Biochemist: The target is the penicillinase repressor from Bombilactobacillus, and the binder is an antibody Fv. Residues are numbered sequentially along each chain.
Target: MKRLTRRETDIMHVLWNATEALSARDIAQANPEISQNTIQSLIKKLLDENFIKVDGFKSTGTIYTRKFVPNISEQEYFFTTVSKKSFQKYLTAFITDNNNARELQDLKTKVNKRLKELQ
Starting binder, the first baseline: VH: QVQLVQSGGGLVQPGGSLRVSCAASGFTFTNYLMDWVRQAPGKGFEWVGRSIGPNDDFTTEYAASVRGRFTISRHTSEDLLYLELNTVKTEDTAVYFCARIPEPPDDEEDIVPYLDIWGQGTMVTVSS VL: DIQMTQSPSSVSASVGDRVIITCRASQGISNYLAWYQQKPGRAPRLLIYDASSLQSGVPSRFSGRGSGTEFTLTINSLQPEDFATYYCQQANNKALTFGGGTKVEIK
Every structure and binding outcome here is computed; nothing has been measured. Is the heavy p.Leu33Val/p.Asp110Met variant, changed in CDR-H1 and CDR-H3, a weaker or stronger partner for the target?

Structural biologist: Much weaker, the predictions suggest. In the baseline, Leu33 lies against target Phe57 and Tyr64, and Asp110 against Ile63. Neither new side chain is placed reliably, so its contacts can't be read. Valine's smaller size may leave the aromatic pair less well covered, but the two substitutions can't be separated. The baseline stays.

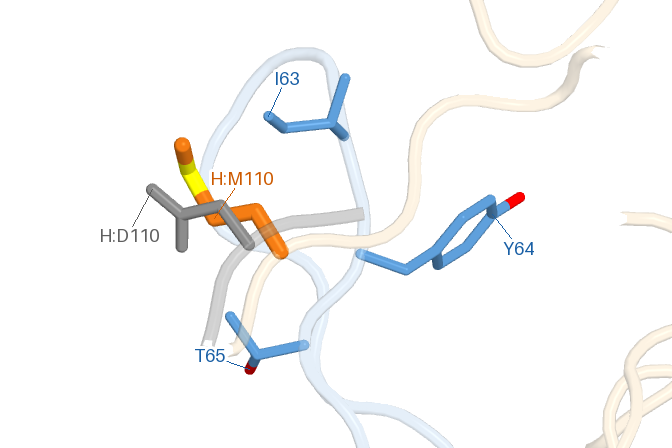
Heavy p.Asp110Met near target Ile63, Tyr64 and Thr65, with the old side chain in gray, the new one in orange and the target's residues in blue. The close-ups each come from a single predicted structure, whose polar contacts are dashed; the text follows the consensus of the predictions, so the two can differ.

Biochemist: We are deciding which designs to keep. Should the heavy p.Ile111Ser mutant, changed in CDR-H3, bind the target worse than the baseline?

Structural biologist: Yes, worse, by prediction. Ile111 covers target Phe57, Tyr64 and Arg66, and its backbone hydrogen-bonds to the backbone of Tyr64. Ser111 has no dependable placement. The likely reason is that serine is too small and polar to replace isoleucine's greasy contact with the aromatics. The baseline is unchanged.

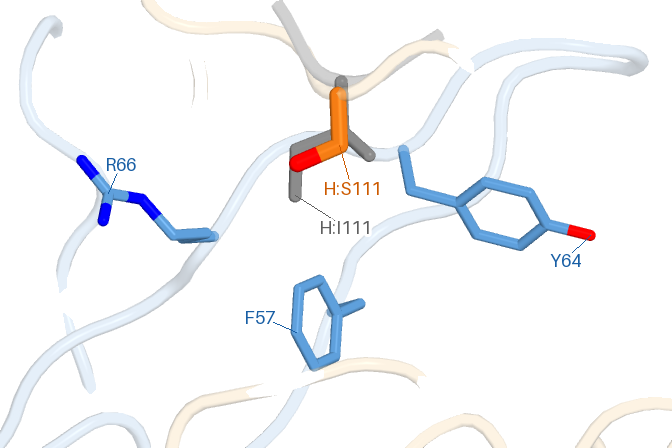
Heavy p.Ile111Ser near target Phe57, Tyr64 and Arg66.

Biochemist: Is heavy p.Asp106Ser/light p.Asn93Val, in CDR-H3 and CDR-L3, a neutral change as far as binding goes?

Structural biologist: Yes, about neutral in the model. Asp106 forms a salt bridge with target Lys44; Ser106 only grazes that area. Light Val93 rests more firmly on Thr62 than Asn93 did. Perhaps that small gain offsets the lost charge pairing, or the pairing was worth little. The mutant is not carried forward.

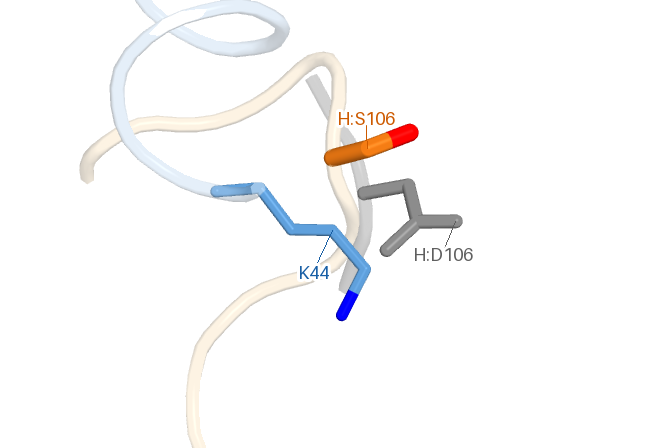
Heavy p.Asp106Ser near target Lys44.

Biochemist: Is binding to the target diminished in the heavy p.Asn31Tyr/p.Gly53Asn mutant, changed in CDR-H1 and CDR-H2?

Structural biologist: No; it is predicted to be enhanced. The side chain of Asn31 hydrogen-bonds to the backbone of target Val54. Tyr31 gives that up but spreads over Leu47, Lys53 and Val54. Gly53 had no lasting contact, and Asn53 just brushes Phe57. The larger tyrosine surface probably helps, though the pair was tested together. Both substitutions enter the baseline.

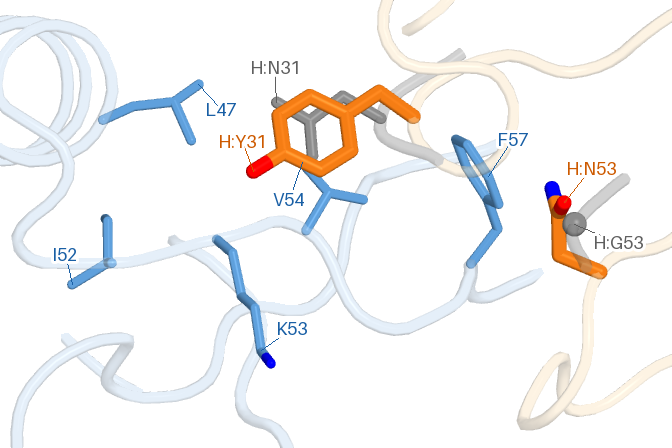
Heavy p.Asn31Tyr/p.Gly53Asn near target Leu47, Ile52, Lys53, Val54 and Phe57.

Biochemist: If heavy p.Ile111Phe, in CDR-H3, were the only difference from the baseline, would binding remain the same?

Structural biologist: No, it would be expected to increase. Phe111 keeps the backbone pairing with target Tyr64 and the contacts with Phe57 and Tyr64, trading Arg66 for Thr65. Nearby, heavy Asp110 gains a salt bridge with Arg25. An aromatic ring plausibly suits this aromatic patch better than isoleucine, and here the credit belongs to one substitution. Phe111 joins the baseline.

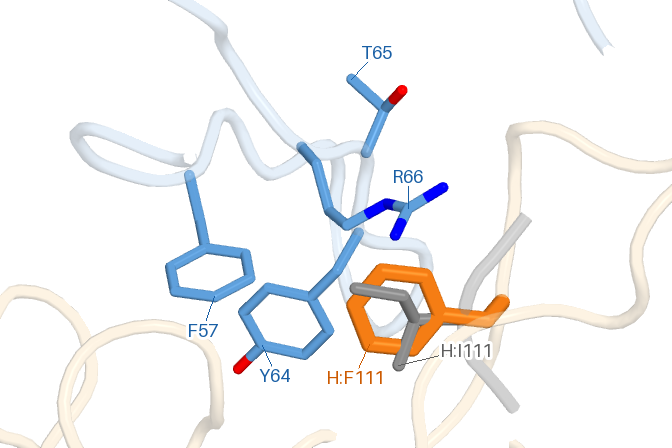
Heavy p.Ile111Phe near target Phe57, Tyr64, Thr65 and Arg66.

Biochemist: Is the heavy p.Arg50Tyr/p.Val112Tyr variant, changed in CDR-H2 and CDR-H3, a weaker or stronger partner?

Structural biologist: Much weaker, by prediction. Arg50 hydrogen-bonds to target Tyr64, whereas Tyr50 only lies against it. Val112 touches Thr62 and Ile63; Tyr112 keeps just Ile63. Meanwhile Phe111 loses Tyr64 and Thr65. The added bulk at 112 may disturb its neighbor, but the pair leaves that unproven. The baseline stands.

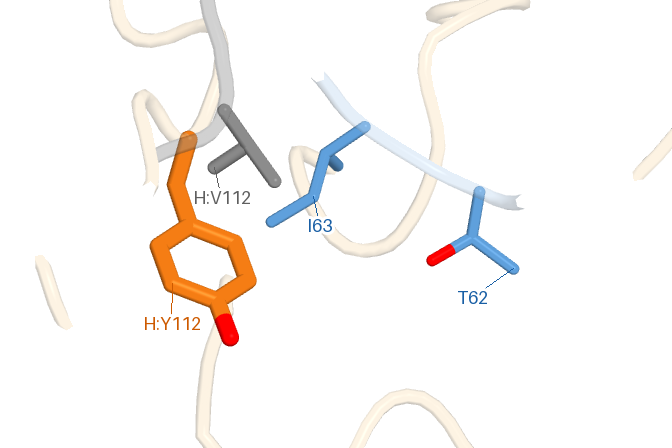
Heavy p.Val112Tyr near target Thr62 and Ile63.

Biochemist: To decide whether to keep it: should the heavy p.Pro113Arg/light p.Asn93Ser mutant, changed in CDR-H3 and CDR-L3, bind worse than the baseline?

Structural biologist: Yes, far worse in the predictions. Yet Arg113 still covers target Tyr64, as Pro113 did, and its side chain adds a hydrogen bond to the backbone of Thr62. Light Ser93 skims Thr62 just as Asn93 did. Heavy Pro104 loses Arg66, but the contacts don't account for so large a drop. Neither substitution is kept.

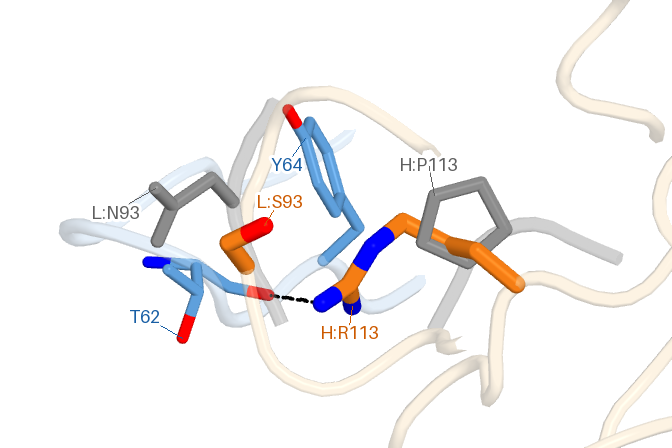
Heavy p.Pro113Arg/light p.Asn93Ser near target Thr62 and Tyr64.

Biochemist: Is light p.Tyr32Asp/p.Lys94Tyr, in CDR-L1 and CDR-L3, a neutral change?

Structural biologist: No, it is predicted to be detrimental. Tyr32 lightly touches target Ile63, and Asp32 loses that contact. Lys94 skims Thr62; Tyr94 skims both Thr62 and Tyr64. A charged aspartate is probably a poor match for greasy Ile63, though position 94 could share the blame. The baseline is unchanged.

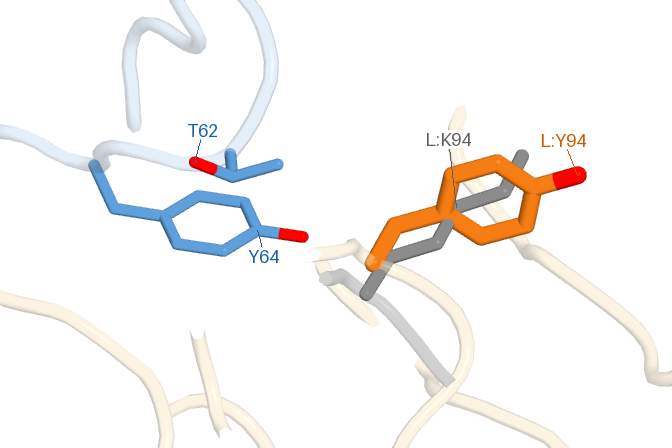
Light p.Lys94Tyr near target Thr62 and Tyr64.

Biochemist: Is binding diminished in the heavy p.Asp106Glu/p.Asp107Thr mutant, changed in CDR-H3?

Structural biologist: No, it is modelled as essentially undiminished. Glu106 still lies along target Lys44 but without the salt bridge Asp106 made. Thr107 loses a faint contact with Gln40. As with Ser106, losing the Lys44 salt bridge brings no clear penalty, so that bridge probably contributes little. The baseline keeps both aspartates.

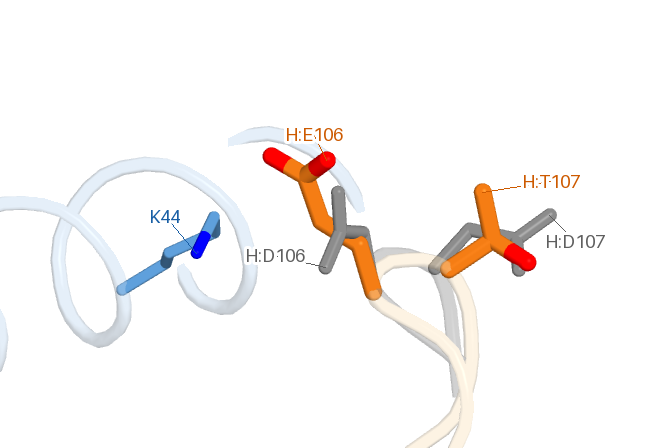
Heavy p.Asp106Glu/p.Asp107Thr near target Lys44.

Biochemist: If light p.Lys94Met, in CDR-L3, were the only difference from the baseline, would binding remain the same?

Structural biologist: No, it would be expected to decrease. Lys94 makes only a glancing contact with target Thr62, and Met94 makes equally light ones with Gly61 and Tyr64. Those contacts don't explain the loss. Losing lysine's positive charge may matter, and Tyr94 lost it too. Lys94 stays.

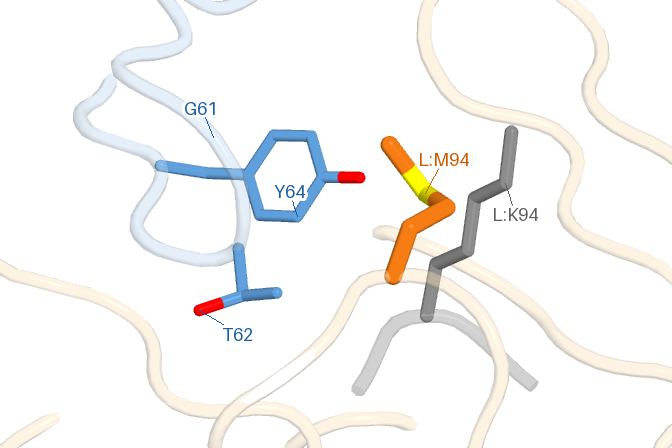
Light p.Lys94Met near target Gly61, Thr62 and Tyr64.

Biochemist: Is the heavy p.Glu109Tyr/light p.Asn93Ser variant, changed in CDR-H3 and CDR-L3, a weaker or stronger partner?

Structural biologist: Stronger, it appears from the predictions. Glu109 has a salt bridge with target Arg25 and hydrogen bonds to Gln36 and Gln40. Tyr109 swaps these for broad contact with Ala24, Arg25, Ala28, Gln36, Ile39 and Gln40, while its backbone still hydrogen-bonds to Thr65. The backbones of heavy Asp107 and Glu108 now reach Gln36 and Gln40. Tyrosine's larger surface probably outweighs the lost charge pairing. Light Ser93 still only skims Thr62, and its share is unknown. Both substitutions enter the baseline.

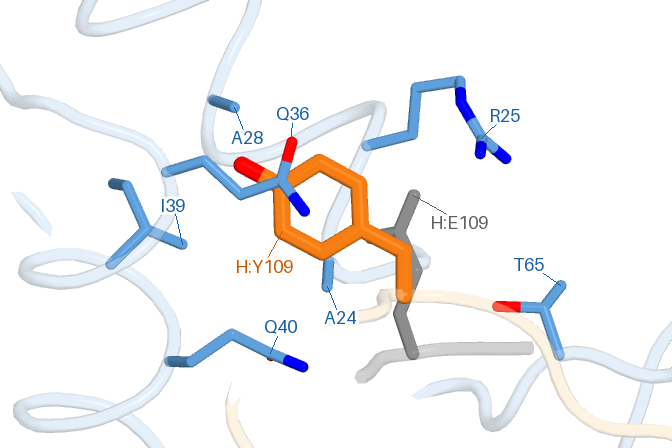
Heavy p.Glu109Tyr near target Ala24, Arg25, Ala28, Gln36, Ile39, Gln40 and Thr65.

Biochemist: Another keep-or-drop question: should the heavy p.Asn53Arg/p.Tyr109Arg mutant, changed in CDR-H2 and CDR-H3, bind worse than the baseline?

Structural biologist: Yes, far worse, by prediction. The side chain of Asn53 now hydrogen-bonds to the backbone of target Phe57, and Tyr109 covers the helical patch just described. Neither arginine is placed reliably. Arg109 would bring positive charge towards Arg25, a likely repulsion, but Arg53 may also contribute. The baseline stays.

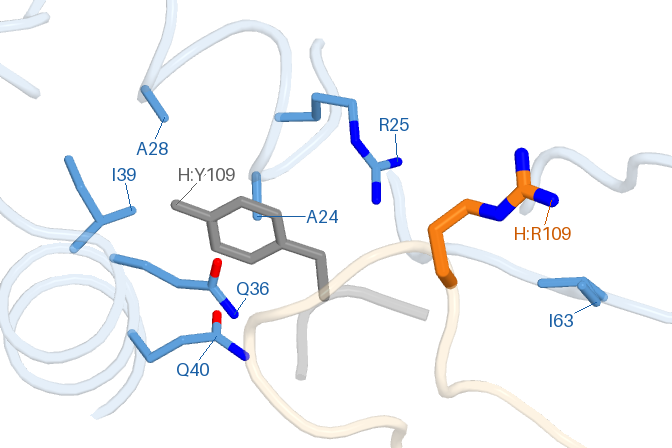
Heavy p.Tyr109Arg, laid onto the earlier design's pose, near target Ala24, Arg25, Ala28, Gln36, Ile39, Gln40 and Ile63.

Biochemist: Is heavy p.Tyr31Asn/p.Pro104Glu, in CDR-H1 and CDR-H3, a neutral change?

Structural biologist: No, it is predicted to be strongly detrimental. Asn31 keeps target Val54 but loses Leu47 and Lys53, although its backbone gains a hydrogen bond to Arg66. Pro104 rests on Arg66; Glu104 makes no lasting contact. The smaller side chain at 31 probably costs surface, but the pair hides each share. Tyr31 and Pro104 remain.

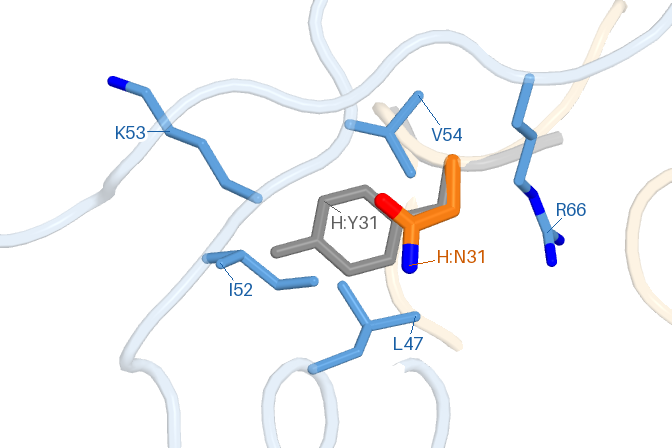
Heavy p.Tyr31Asn near target Leu47, Ile52, Lys53, Val54 and Arg66.

Biochemist: Is binding diminished in the heavy p.Tyr31Gln/p.Ile52Leu mutant, changed in CDR-H1 and CDR-H2?

Structural biologist: Yes, diminished, according to the model. Gln31 holds on to target Val54 but not Leu47 or Lys53. Ile52 lies against Phe57 and Tyr64, and Leu52 loses both. Less nonpolar contact is the likely cause, with the two shares unresolved. The baseline is unchanged.

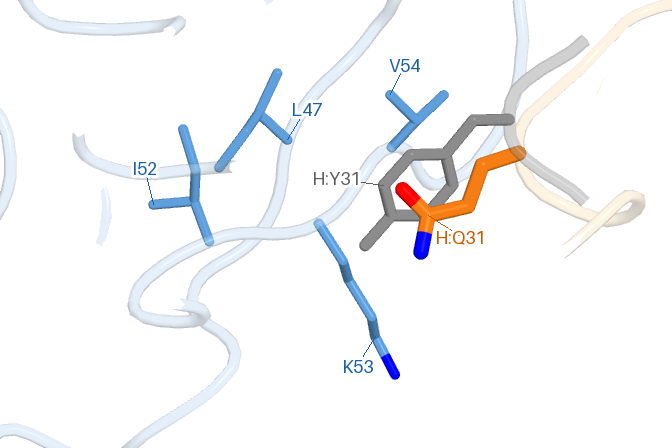
Heavy p.Tyr31Gln near target Leu47, Ile52, Lys53 and Val54.

Biochemist: If heavy p.Tyr109Ile/light p.Ser93Tyr, in CDR-H3 and CDR-L3, were the only difference from the baseline, would binding remain the same?

Structural biologist: No, it would be expected to decrease. Ile109 keeps target Ala24, Arg25, Gln40 and the backbone hydrogen bond to Thr65, but loses Ala28, Gln36 and Ile39. Light Tyr93 merely skims Thr62, as Ser93 did. Isoleucine is probably too small to span the patch, though light Tyr93 may play a part. The baseline stands.

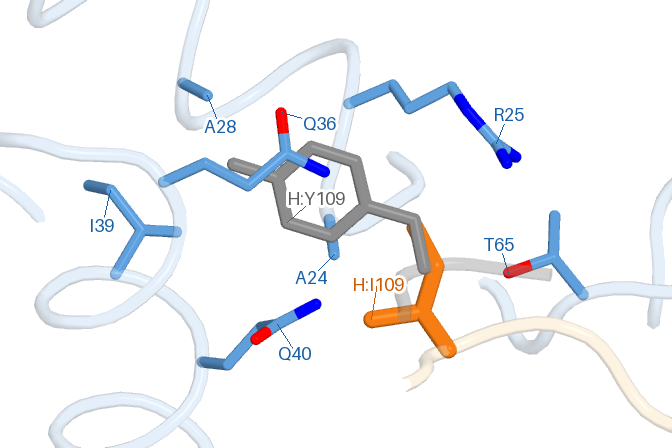
Heavy p.Tyr109Ile near target Ala24, Arg25, Ala28, Gln36, Ile39, Gln40 and Thr65.

Biochemist: Which design is best overall?

Structural biologist: The baseline as it now stands, carrying heavy p.Asn31Tyr/p.Gly53Asn/p.Glu109Tyr/p.Ile111Phe and light p.Asn93Ser. It is predicted to bind far better than the starting design.
Final binder: VH: QVQLVQSGGGLVQPGGSLRVSCAASGFTFTYYLMDWVRQAPGKGFEWVGRSINPNDDFTTEYAASVRGRFTISRHTSEDLLYLELNTVKTEDTAVYFCARIPEPPDDEYDFVPYLDIWGQGTMVTVSS VL: DIQMTQSPSSVSASVGDRVIITCRASQGISNYLAWYQQKPGRAPRLLIYDASSLQSGVPSRFSGRGSGTEFTLTINSLQPEDFATYYCQQANSKALTFGGGTKVEIK

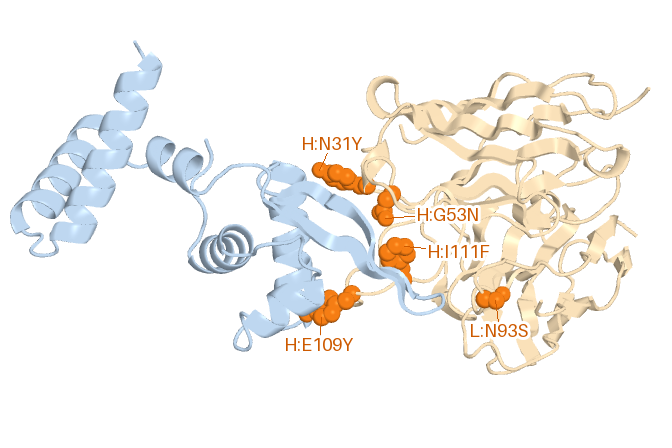
The whole final complex, with the target in pale blue, the binder in pale orange and the side chains that differ from the start as orange spheres.

Biochemist: What does this target want from a binder?

Structural biologist: The predictions favor a heavy chain that does most of the work, with large, mostly aromatic side chains. The clearest case is 111, tested alone: phenylalanine beats isoleucine against Phe57 and Tyr64, and serine is worse. At 109, tyrosine suits the helical patch from Ala24 to Gln40; glutamate, isoleucine and especially arginine look poorer, though always with a second substitution present. At 31, tyrosine over Leu47, Lys53 and Val54 is favored above asparagine or glutamine, with the same doubt.

Heavy Leu33, Arg50, Ile52, Pro104, Val112 and Pro113 are best left alone: each was changed only within a pair that did worse. On the light chain, keep Lys94, since methionine alone weakens predicted binding, and probably Tyr32. The salt bridge from heavy Asp106 to Lys44 seems dispensable. Above all, avoid small polar side chains at 111 and, more tentatively, positive charge at 109.